Scientist: The target is an SRPBCC family protein from Ferrovibrio sp.: MKSTDAGGDESAFVITRVVDAPRELVWRMYTQADHLKNWFGPKGFPMTHCSMDLRVGGMFHYCLQMPGGGSEMWGRWIFRAIEPPRRLVTVTSFSDAEGGVTRHPLAPGWPLHMLGETLFDDEADGKTRITVTTTALDASEAEIATFKGGFASMTQGWSGTFQQFSDYLATLK

The starting nanobody, numbered sequentially along the chain, is: QVQLQESGGGLVQAGGSLRLSCAASGNINSDDPSGWYRQAPGKEREFVAAINNILYIFYADSVKGRFTISRDNAKNTVYLQMNSLKPEDTAVYYCASGGFEYWGQGTQVTVSS

The two are predicted to dock like this:
């Protein structure tokens, strides 16, 4: 599967960022639980559960929790393709604590599953260009419309998460 | 420097509604989460609600279904719509932003029975 062009598929969400690290390190940051727990998610929401079974059909299962306890939000990735160090394909969803699929607890029209593709391309000066493409998977017309309506929020969320990525990367140097 | 100012508190009878606002001044990253906490006399400050985007919204169990958090990034303002208020909701409500690095001084909400 190749990356989708945002100009050719209006129902696909696409975001691209260049990060100051070689592809092999960026790949590890995306595929190792010990790295993911330090950057994946919004600022101020610690990852309190983080388990990784990195194989096709395996699951990354995580929990983001409010500081000081209380409300939780669980999610999961099921890996569809793992092509180190250049390509990762996942089916993503919200989840319960046991790894089961759940709908978004507050947005009933949100698609149950999303298909994610993350590409890691070499850039000049030892940097990496990360391209994340997300589509609603097996979704109704109404769910696709809801998903498209969320693109600005997804841009905000990924922008914050990529800032966490960059901050964490700085601690590794 | 970031400054947060809450408004919209006051006295309301049980069953009533209030809408709190939290306006941020200064350079705040609108990509970072914002939220509301509250503190009743003699109690610890407790979480009420937080928002990053439409995909990541969190509520304390005690307010789910009654309170709604929202954000207007163009105005650097976070809102808390509080419906079906109960005396147990009486507290000083604090806004937090910038991934909970910055806090307001609080606004009093008093719910009479």
């Amino acid at each position: 599967m190749k990356s989708t062009d945002a100009g050719g598929d209006e129902s696909a969400f696409v975001i691209t960022r260049v990060v100051d690290a070689p592809r092999e390190l960026v790949w590890r940051m995306y595929t190792q639980a010990d790295h993911l727990k330090n950057w994946f998610g919004p600022k101020g929401f610690p990852m309190t559960h983080c388990s990784m079974d990195l194989r096709v059909g395996g699951m990354f299962h995580y929990c983001l929790q409010m500081p000081g306890g209380g409300s939780e939000m669980w999610g999961r990735w099921i890996f569809r393709a793992i092509e180190p160090p250049r390509r990762l394909v996942t089916v993503t969803s919200f989840s319960d604590a046991e790894g089961g699929v759940t709908r978004h607890p507050l947005a009933p029209g949100w698609p149950l599953h999303m298909l994610g593709e993350t590409l890691f391309d070499d850039e000049a000066d030892g940097k990496t260009r990360i391209t994340v493409t997300t589509t609603a998977l097996d979704a109704s017309e109404a769910e696709i419309a809801t998903f498209k309506g969320g693109f600005a929020s997804m841009t905000q969320g990924w922008s914050g998460t990529f800032q966490q990525f960059s901050d964490y990367l700085a601690t590794l140097k | 420097q970031v400054q947060l100012q809450e408004s919209g508190g006051g006295l309301v009878q049980a069953g009533g509604s209030l809408r709190l606002s939290c306006a941020a001044s200064g350079n705040i990253n609108s990509d970072d989460p914002s939220g509301w906490y509250r503190q009743a006399p003699g109690k610890e400050r407790e979480f009420v609600a937080a928002i990053n985007n439409i995909l990541y919204i969190f509520y304390a169990d005690s307010v789910k279904g009654r309170f709604t958090i929202s954000r207007d990034n163009a105005k650097n303002t976070v809102y808390l719509q509080m419906n079906s208020l109960k005396p147990e909701d009486t507290a000083v409500y604090y806004c937090a932003s910038g991934g909970f690095e910055y806090w307001g001084q609080g606004t009093q909400v008093t719910v009479s029975s």

Colleague: All structures and binding changes here are computed, not measured.

Scientist: Say we put phenylalanine in place of the binder's Asn53. Gain, loss, or no real change?

Colleague: A large predicted loss. Asn53, in CDR2, rests against the target's helical Ser153 and hydrogen-bonds to its backbone. An aromatic ring cannot make that bond and may be too bulky, and no reliable pose emerges.

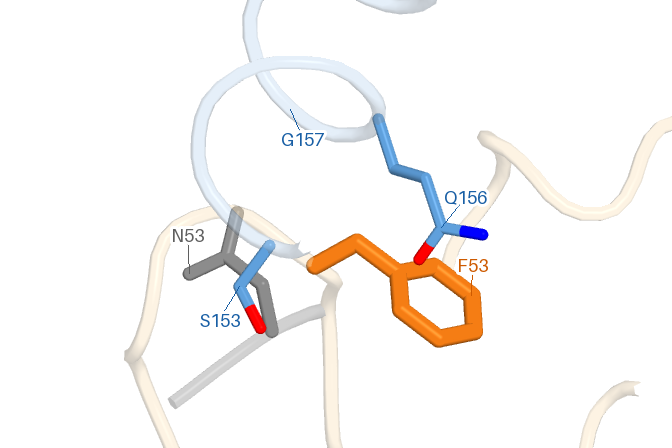
Phenylalanine in place of Asn53 near target Ser153 and Gln156, with the old side chain gray, the new orange and target residues blue. These views use one predicted model apiece and draw its polar contacts as dashes; the text goes by what most predictions agree on, which may be fewer bonds.

Scientist: Does alanine in place of Pro33 cost us anything?

Colleague: Yes, predicted binding falls sharply. This CDR1 proline nestles against the target's Pro42, Lys43 and Phe45. Alanine offers less surface and a freer backbone, which may explain the uncertain docking.

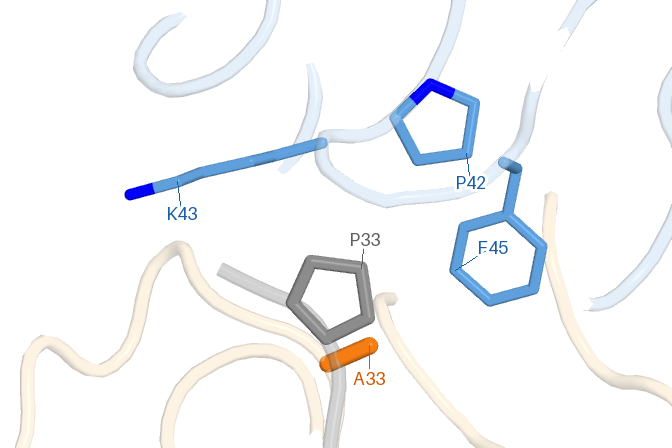
Alanine in place of Pro33, by target Pro42, Lys43 and Phe45.

Scientist: What is the impact of isoleucine in place of Asn53?

Colleague: Predicted binding decreases steeply, with no dependable pose. Like phenylalanine, isoleucine is nonpolar, so the spot beside target Ser153 seems to prefer a compact polar group.

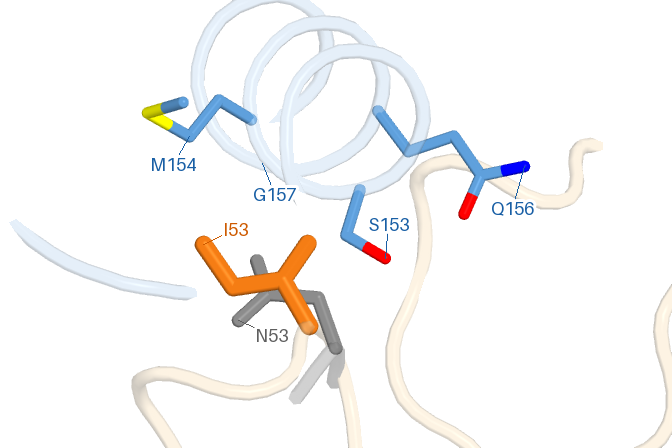
Isoleucine in place of Asn53, by target Ser153, Met154 and Gln156.

Scientist: Would you keep valines in place of both Pro33 and Tyr56?

Colleague: Drop them; predicted binding suffers badly and the placement becomes unclear. Besides removing the proline, this shortens CDR2's Tyr56, whose ring lay against target Pro42, Leu64 and Met73. Either change could be responsible.

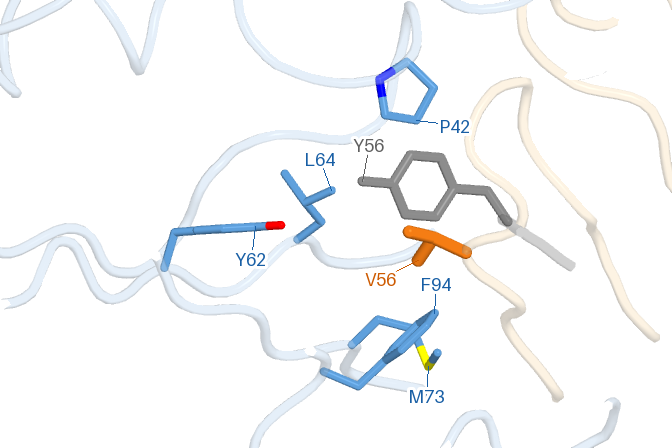
Valine in place of Tyr56, by target Pro42, Leu64 and Met73.

Scientist: Rate threonine in place of Leu55, together with asparagine in place of Gly99.

Colleague: Most likely very harmful, with no convincing modelled complex. CDR2's Leu55 meets the target's aromatic Phe94 and Trp110, and its backbone bonds to His104. Threonine is shorter and more polar. Gly99, in CDR3, only grazes target Lys43 and Gly44, but this pair cannot apportion the blame.

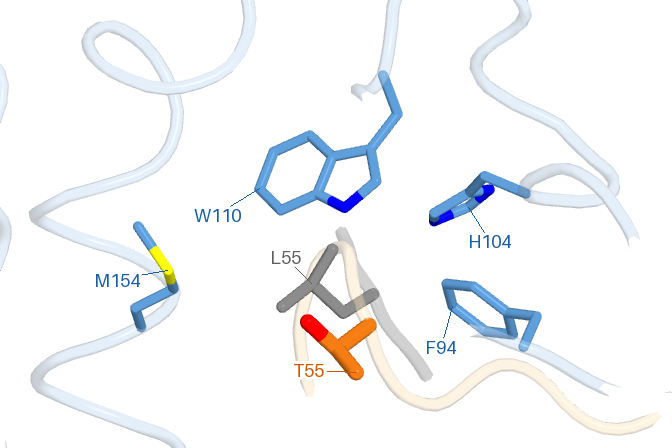
Threonine in place of Leu55, by target Phe94, His104 and Trp110.

Scientist: Is binding preserved with glutamate in place of Pro33?

Colleague: No, the predicted reduction is large and the pose unresolved. Although target Lys43 is nearby, a negative charge seems a poor substitute for a ring that fits against Pro42 and Phe45.

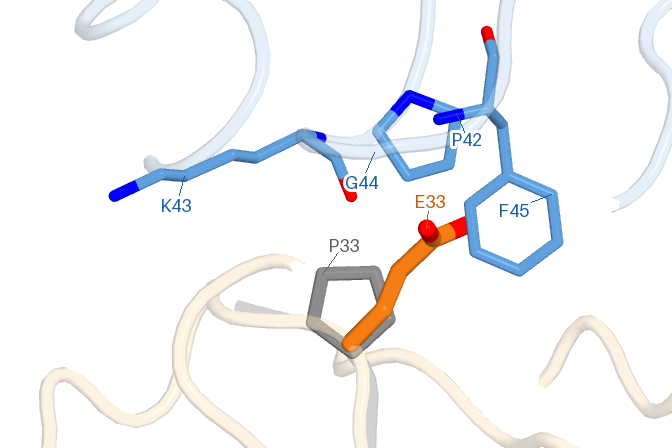
Glutamate in place of Pro33, laid onto the earlier design's pose, by target Pro42, Lys43 and Phe45.

Scientist: Suppose we engineer asparagine in place of Tyr59. Gain, loss, or neither?

Colleague: A heavy predicted loss, without a settled pose. This CDR2 tyrosine leans on target Leu106 while its backbone bonds to Ser71. Asparagine could keep a backbone bond, so the missing ring is the likelier cause.

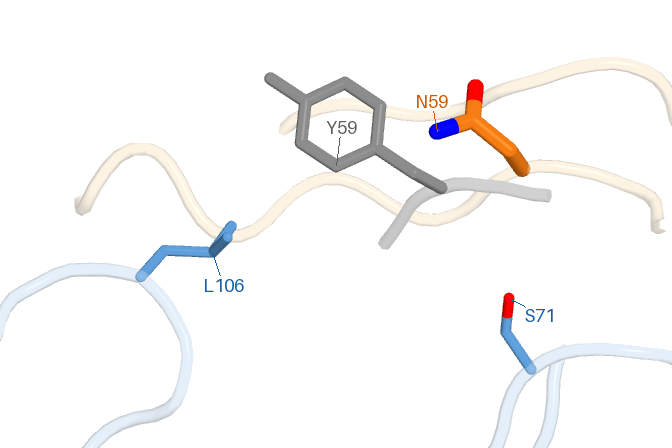
Asparagine in place of Tyr59, by target Ser71 and Leu106.

Scientist: Is there a cost to tyrosine in place of Asp31?

Colleague: Yes, much of the predicted binding is lost. Asp31, in CDR1, lies against the target's helical Gln156 and Ser159. A large ring may crowd them, though no trustworthy pose shows this.

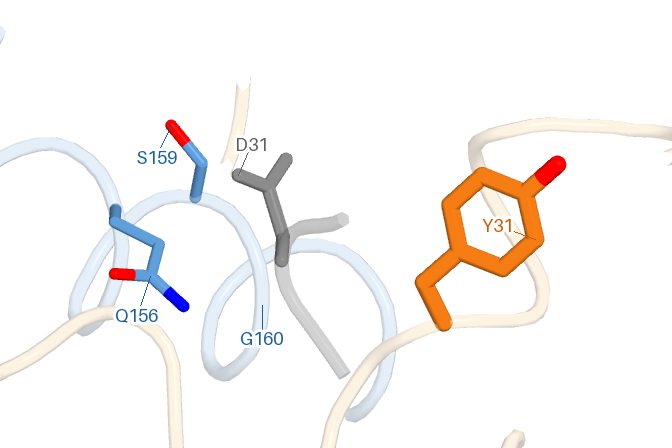
Tyrosine in place of Asp31, laid onto the earlier design's pose, by target Gln156 and Ser159.

Scientist: How does tyrosine in place of Pro33 affect binding strength?

Colleague: It decreases greatly in the prediction, and docking is again doubtful. Tyrosine might have paired with target Phe45, but extra surface apparently cannot replace proline's shape and rigidity.

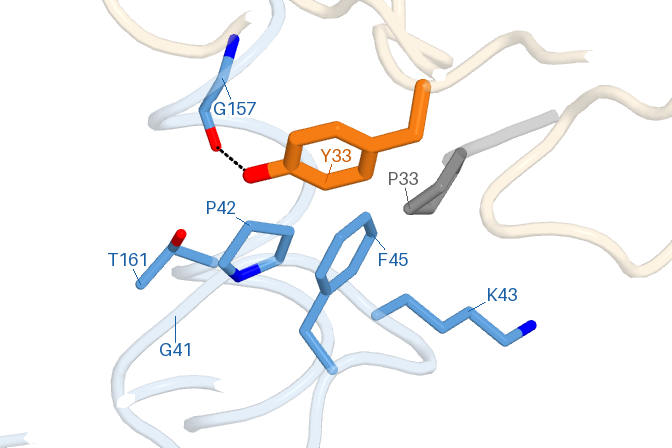
Tyrosine in place of Pro33, by target Pro42, Lys43 and Phe45.

Scientist: Keep or drop tryptophan in place of Pro33 with glutamine in place of Glu101?

Colleague: Drop it; modelled binding is far weaker, with no firm placement. The proline gives way to a bulky ring, and neutralizing CDR3's Glu101 removes its salt bridge to target Lys43. The bridge's own worth isn't isolated here.

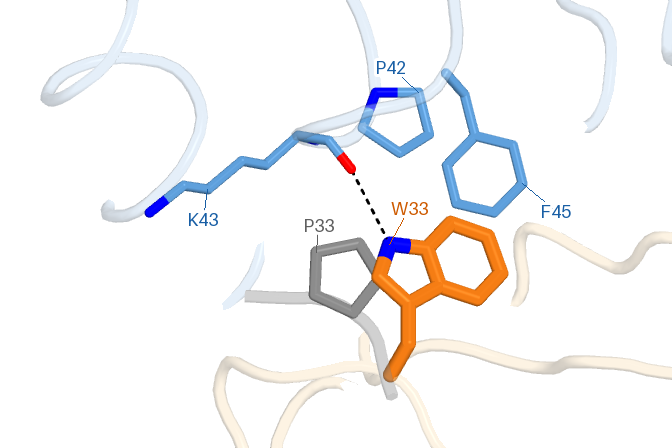
Tryptophan in place of Pro33, by target Pro42, Lys43 and Phe45.

Scientist: How would you rate asparagine in place of Asp31 plus aspartate in place of Asn52?

Colleague: Predicted to be neutral, so the starting sequence remains the working design. Both changes preserve size. Asn31 still touches target Gln156, though not Ser159, and CDR2's Asp52 retains the contact with Pro42 and the backbone bond to Gln156. The binder's Asp32 gains a salt bridge to Lys43 and its Asn73 a bond to Gln156, perhaps offsetting Asn53's lost bond to Ser153.

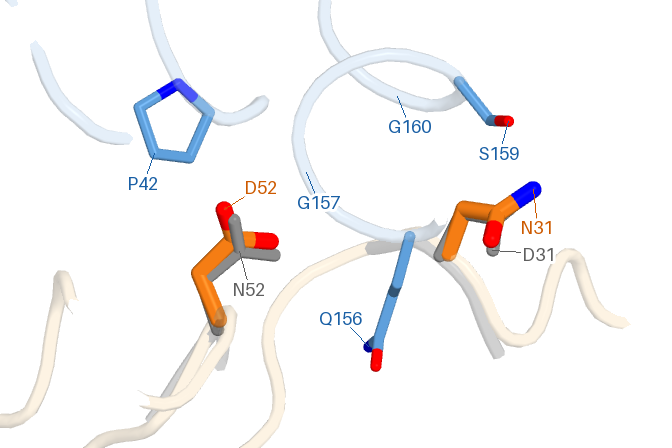
Asparagine in place of Asp31 and aspartate in place of Asn52, by target Pro42, Gln156 and Ser159.

Scientist: Does binding survive aspartate in place of Gly98?

Colleague: It is preserved and improved in the prediction, making this the working design. The CDR3 glycine hardly reached target Lys43, whereas Asp98 bonds to it through its own backbone. The binder's framework Tyr37 gains a bond to the backbone of target Pro67, and Asn52 another to Gln156, while Asn52 leaves Pro42 and Tyr56 leaves Leu64. Asp98 forms no salt bridge, so the benefit may come from reseating the loops.

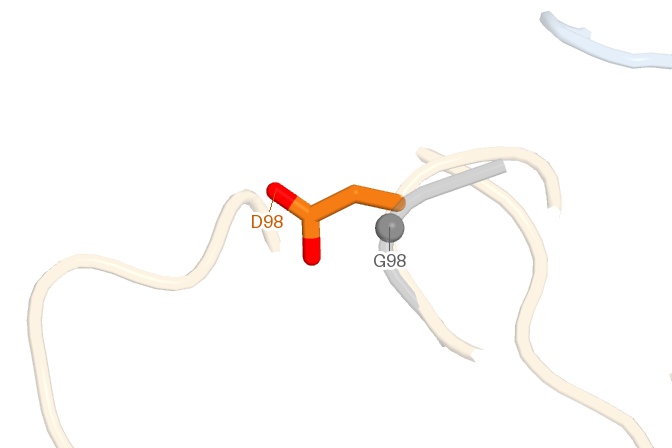
Aspartate in place of Gly98, with no target residue near enough to draw.

Scientist: Say we now put asparagine in place of Pro33. Gain, loss, or no change?

Colleague: A severe predicted loss, with the pose in doubt. Even a similarly sized residue fails against target Pro42, Lys43 and Phe45, again suggesting that the proline ring itself matters.

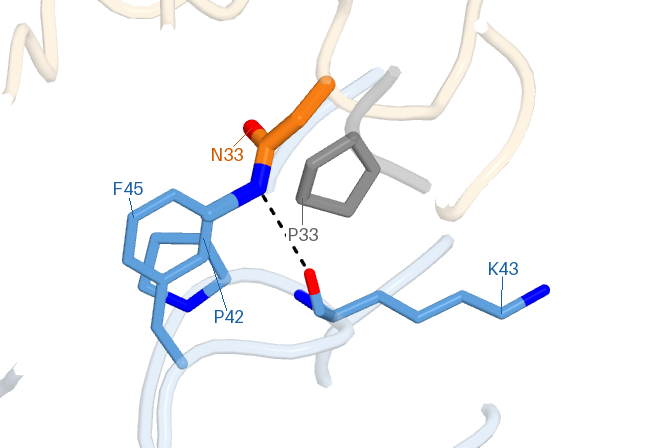
Asparagine in place of Pro33, by target Pro42, Lys43 and Phe45.

Scientist: Does glutamate in place of Phe58 cost us binding?

Colleague: Yes, a great deal by prediction, leaving no credible pose. CDR2's Phe58 covers the target's Phe45, Met66, Ser71 and Met73. A short acidic side chain probably covers this mostly nonpolar patch poorly and leaves its charge unpaired.

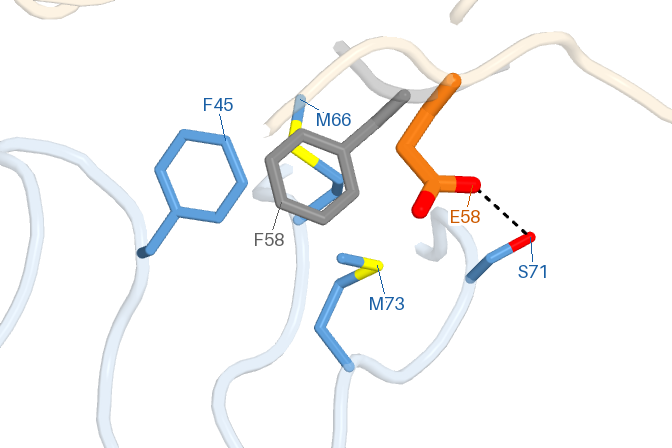
Glutamate in place of Phe58, by target Phe45, Met66, Ser71 and Met73.

Scientist: Identify the impact of glycine in place of Asp32.

Colleague: Predicted binding strength decreases. CDR1's Asp32 rests on target Lys43, while glycine makes no lasting contact and may loosen the loop. The binder's Tyr37 loses its bond to Pro67 and Asn52 its backbone bond to Gln156. Gains elsewhere, including Ile54's backbone bond to target His104, apparently don't compensate.

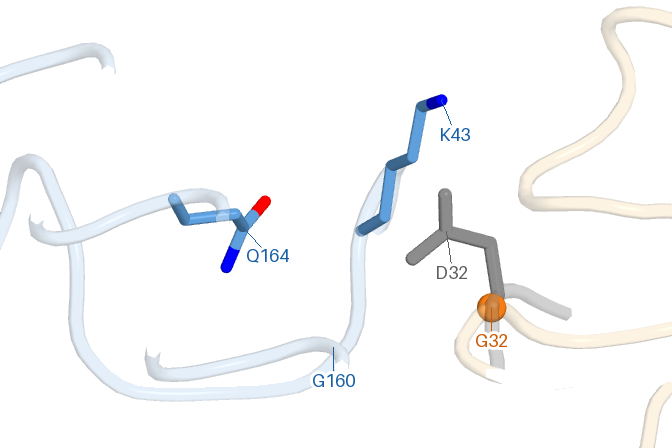
Glycine in place of Asp32, by target Lys43, Gly160 and Gln164.

Scientist: Would you keep asparagine in place of Gly99 on its own?

Colleague: Drop it; predicted binding suffers. Asn99 only brushes target Gly44. The binder's Asp32 trades packing on Lys43 for a salt bridge, while Asp31 slips off Gln156 and Pro33 off Pro42. Glycine may allow a CDR3 shape that lets CDR1 seat properly.

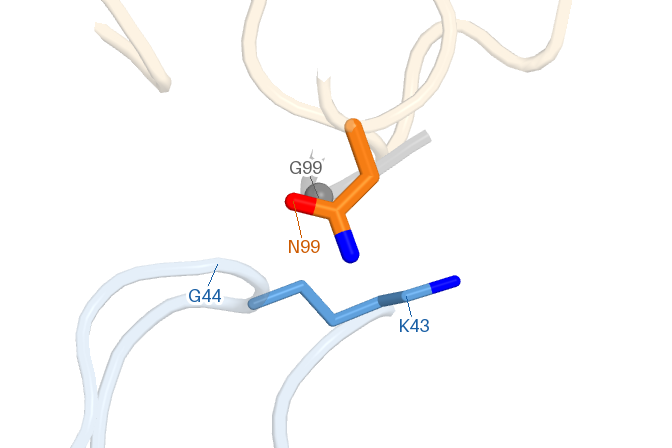
Asparagine in place of Gly99, by target Lys43 and Gly44.

Scientist: Rate glutamine in place of Asn52 with phenylalanine in place of Tyr56.

Colleague: Beneficial, by prediction, and both join Asp98 in the working design. Gln52 gives up the side-chain bond to target Gln156, keeps the backbone one and reaches Pro42. Phe56 adds Pro42 to the tyrosine's Met73 contact, though the binder's Pro33 leaves Lys43. Better nonpolar packing around Pro42 may explain the gain, but neither change can be credited alone.

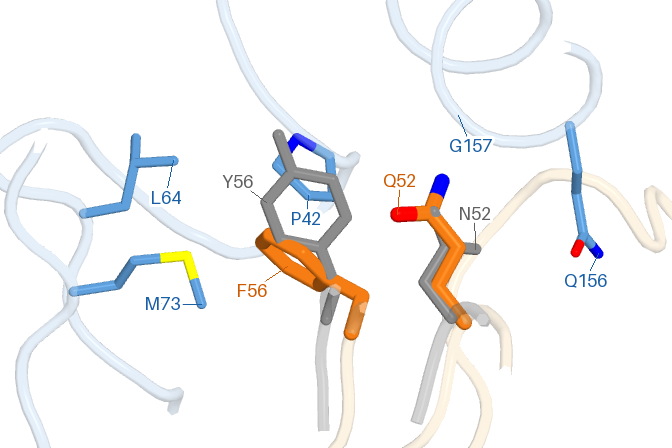
Glutamine in place of Asn52 and phenylalanine in place of Tyr56, by target Pro42, Met73 and Gln156.

Scientist: Is binding preserved with arginine in place of Phe58?

Colleague: Preserved and improved, in the prediction, so it is carried forward. Arginine keeps the ring's contacts with target Phe45 and Met73, and adds hydrogen bonds to Ser71 and the backbone of Glu72. Unlike glutamate, it seems long enough to cover the nonpolar patch while donating bonds at the edge.

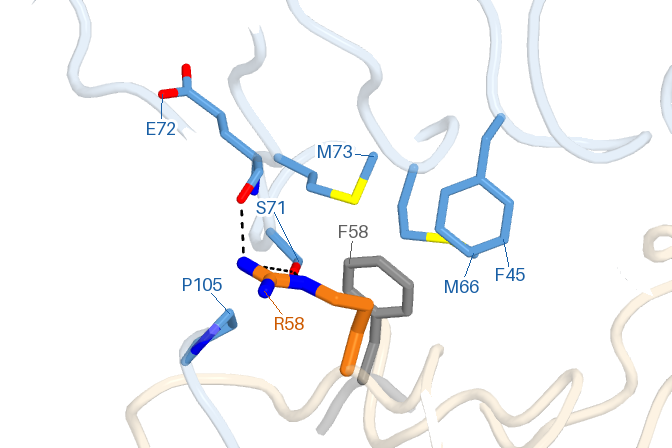
Arginine in place of Phe58, by target Phe45, Ser71, Glu72 and Met73.

Scientist: Which candidate is best overall?

Colleague: That one, combining Gln52, Phe56, Arg58 and Asp98. It has a confidently modelled interface and is predicted to bind far better than the start: QVQLQESGGGLVQAGGSLRLSCAASGNINSDDPSGWYRQAPGKEREFVAAIQNILFIRYADSVKGRFTISRDNAKNTVYLQMNSLKPEDTAVYYCASDGFEYWGQGTQVTVSS

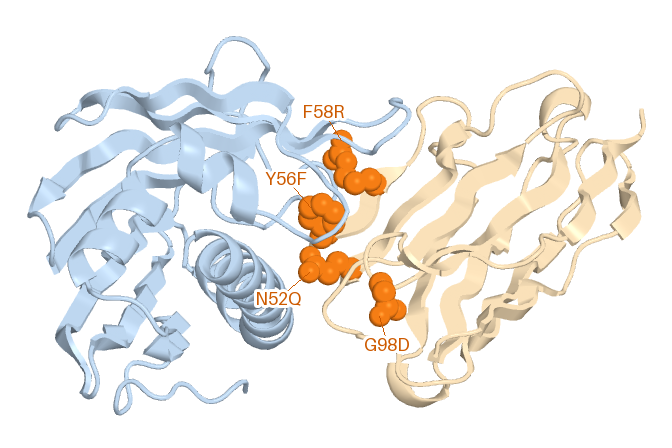
The final complex, with the target pale blue, the binder pale orange and the changed side chains as orange spheres.

Scientist: What does this target want from a binder?

Colleague: The predictions favor covering its Pro42, Phe45, Met66 and Met73 with the binder's Pro33, Phe56 and Phe100, with Gln52 beside them and the long, bond-donating Arg58 at the edge. They favor acidic binder residues at 32, 98 and 101 around target Lys43, and compact polar ones at 31 and 53 against the helix bearing Ser153 and Gln156. The binder's Leu55, against target Trp110, and its Tyr59 are best left alone.

They disfavor replacing Pro33, putting nonpolar bulk at 53, tyrosine at 31, glutamate at 58 or asparagine at 59 or 99, and stripping the side chain from Asp32.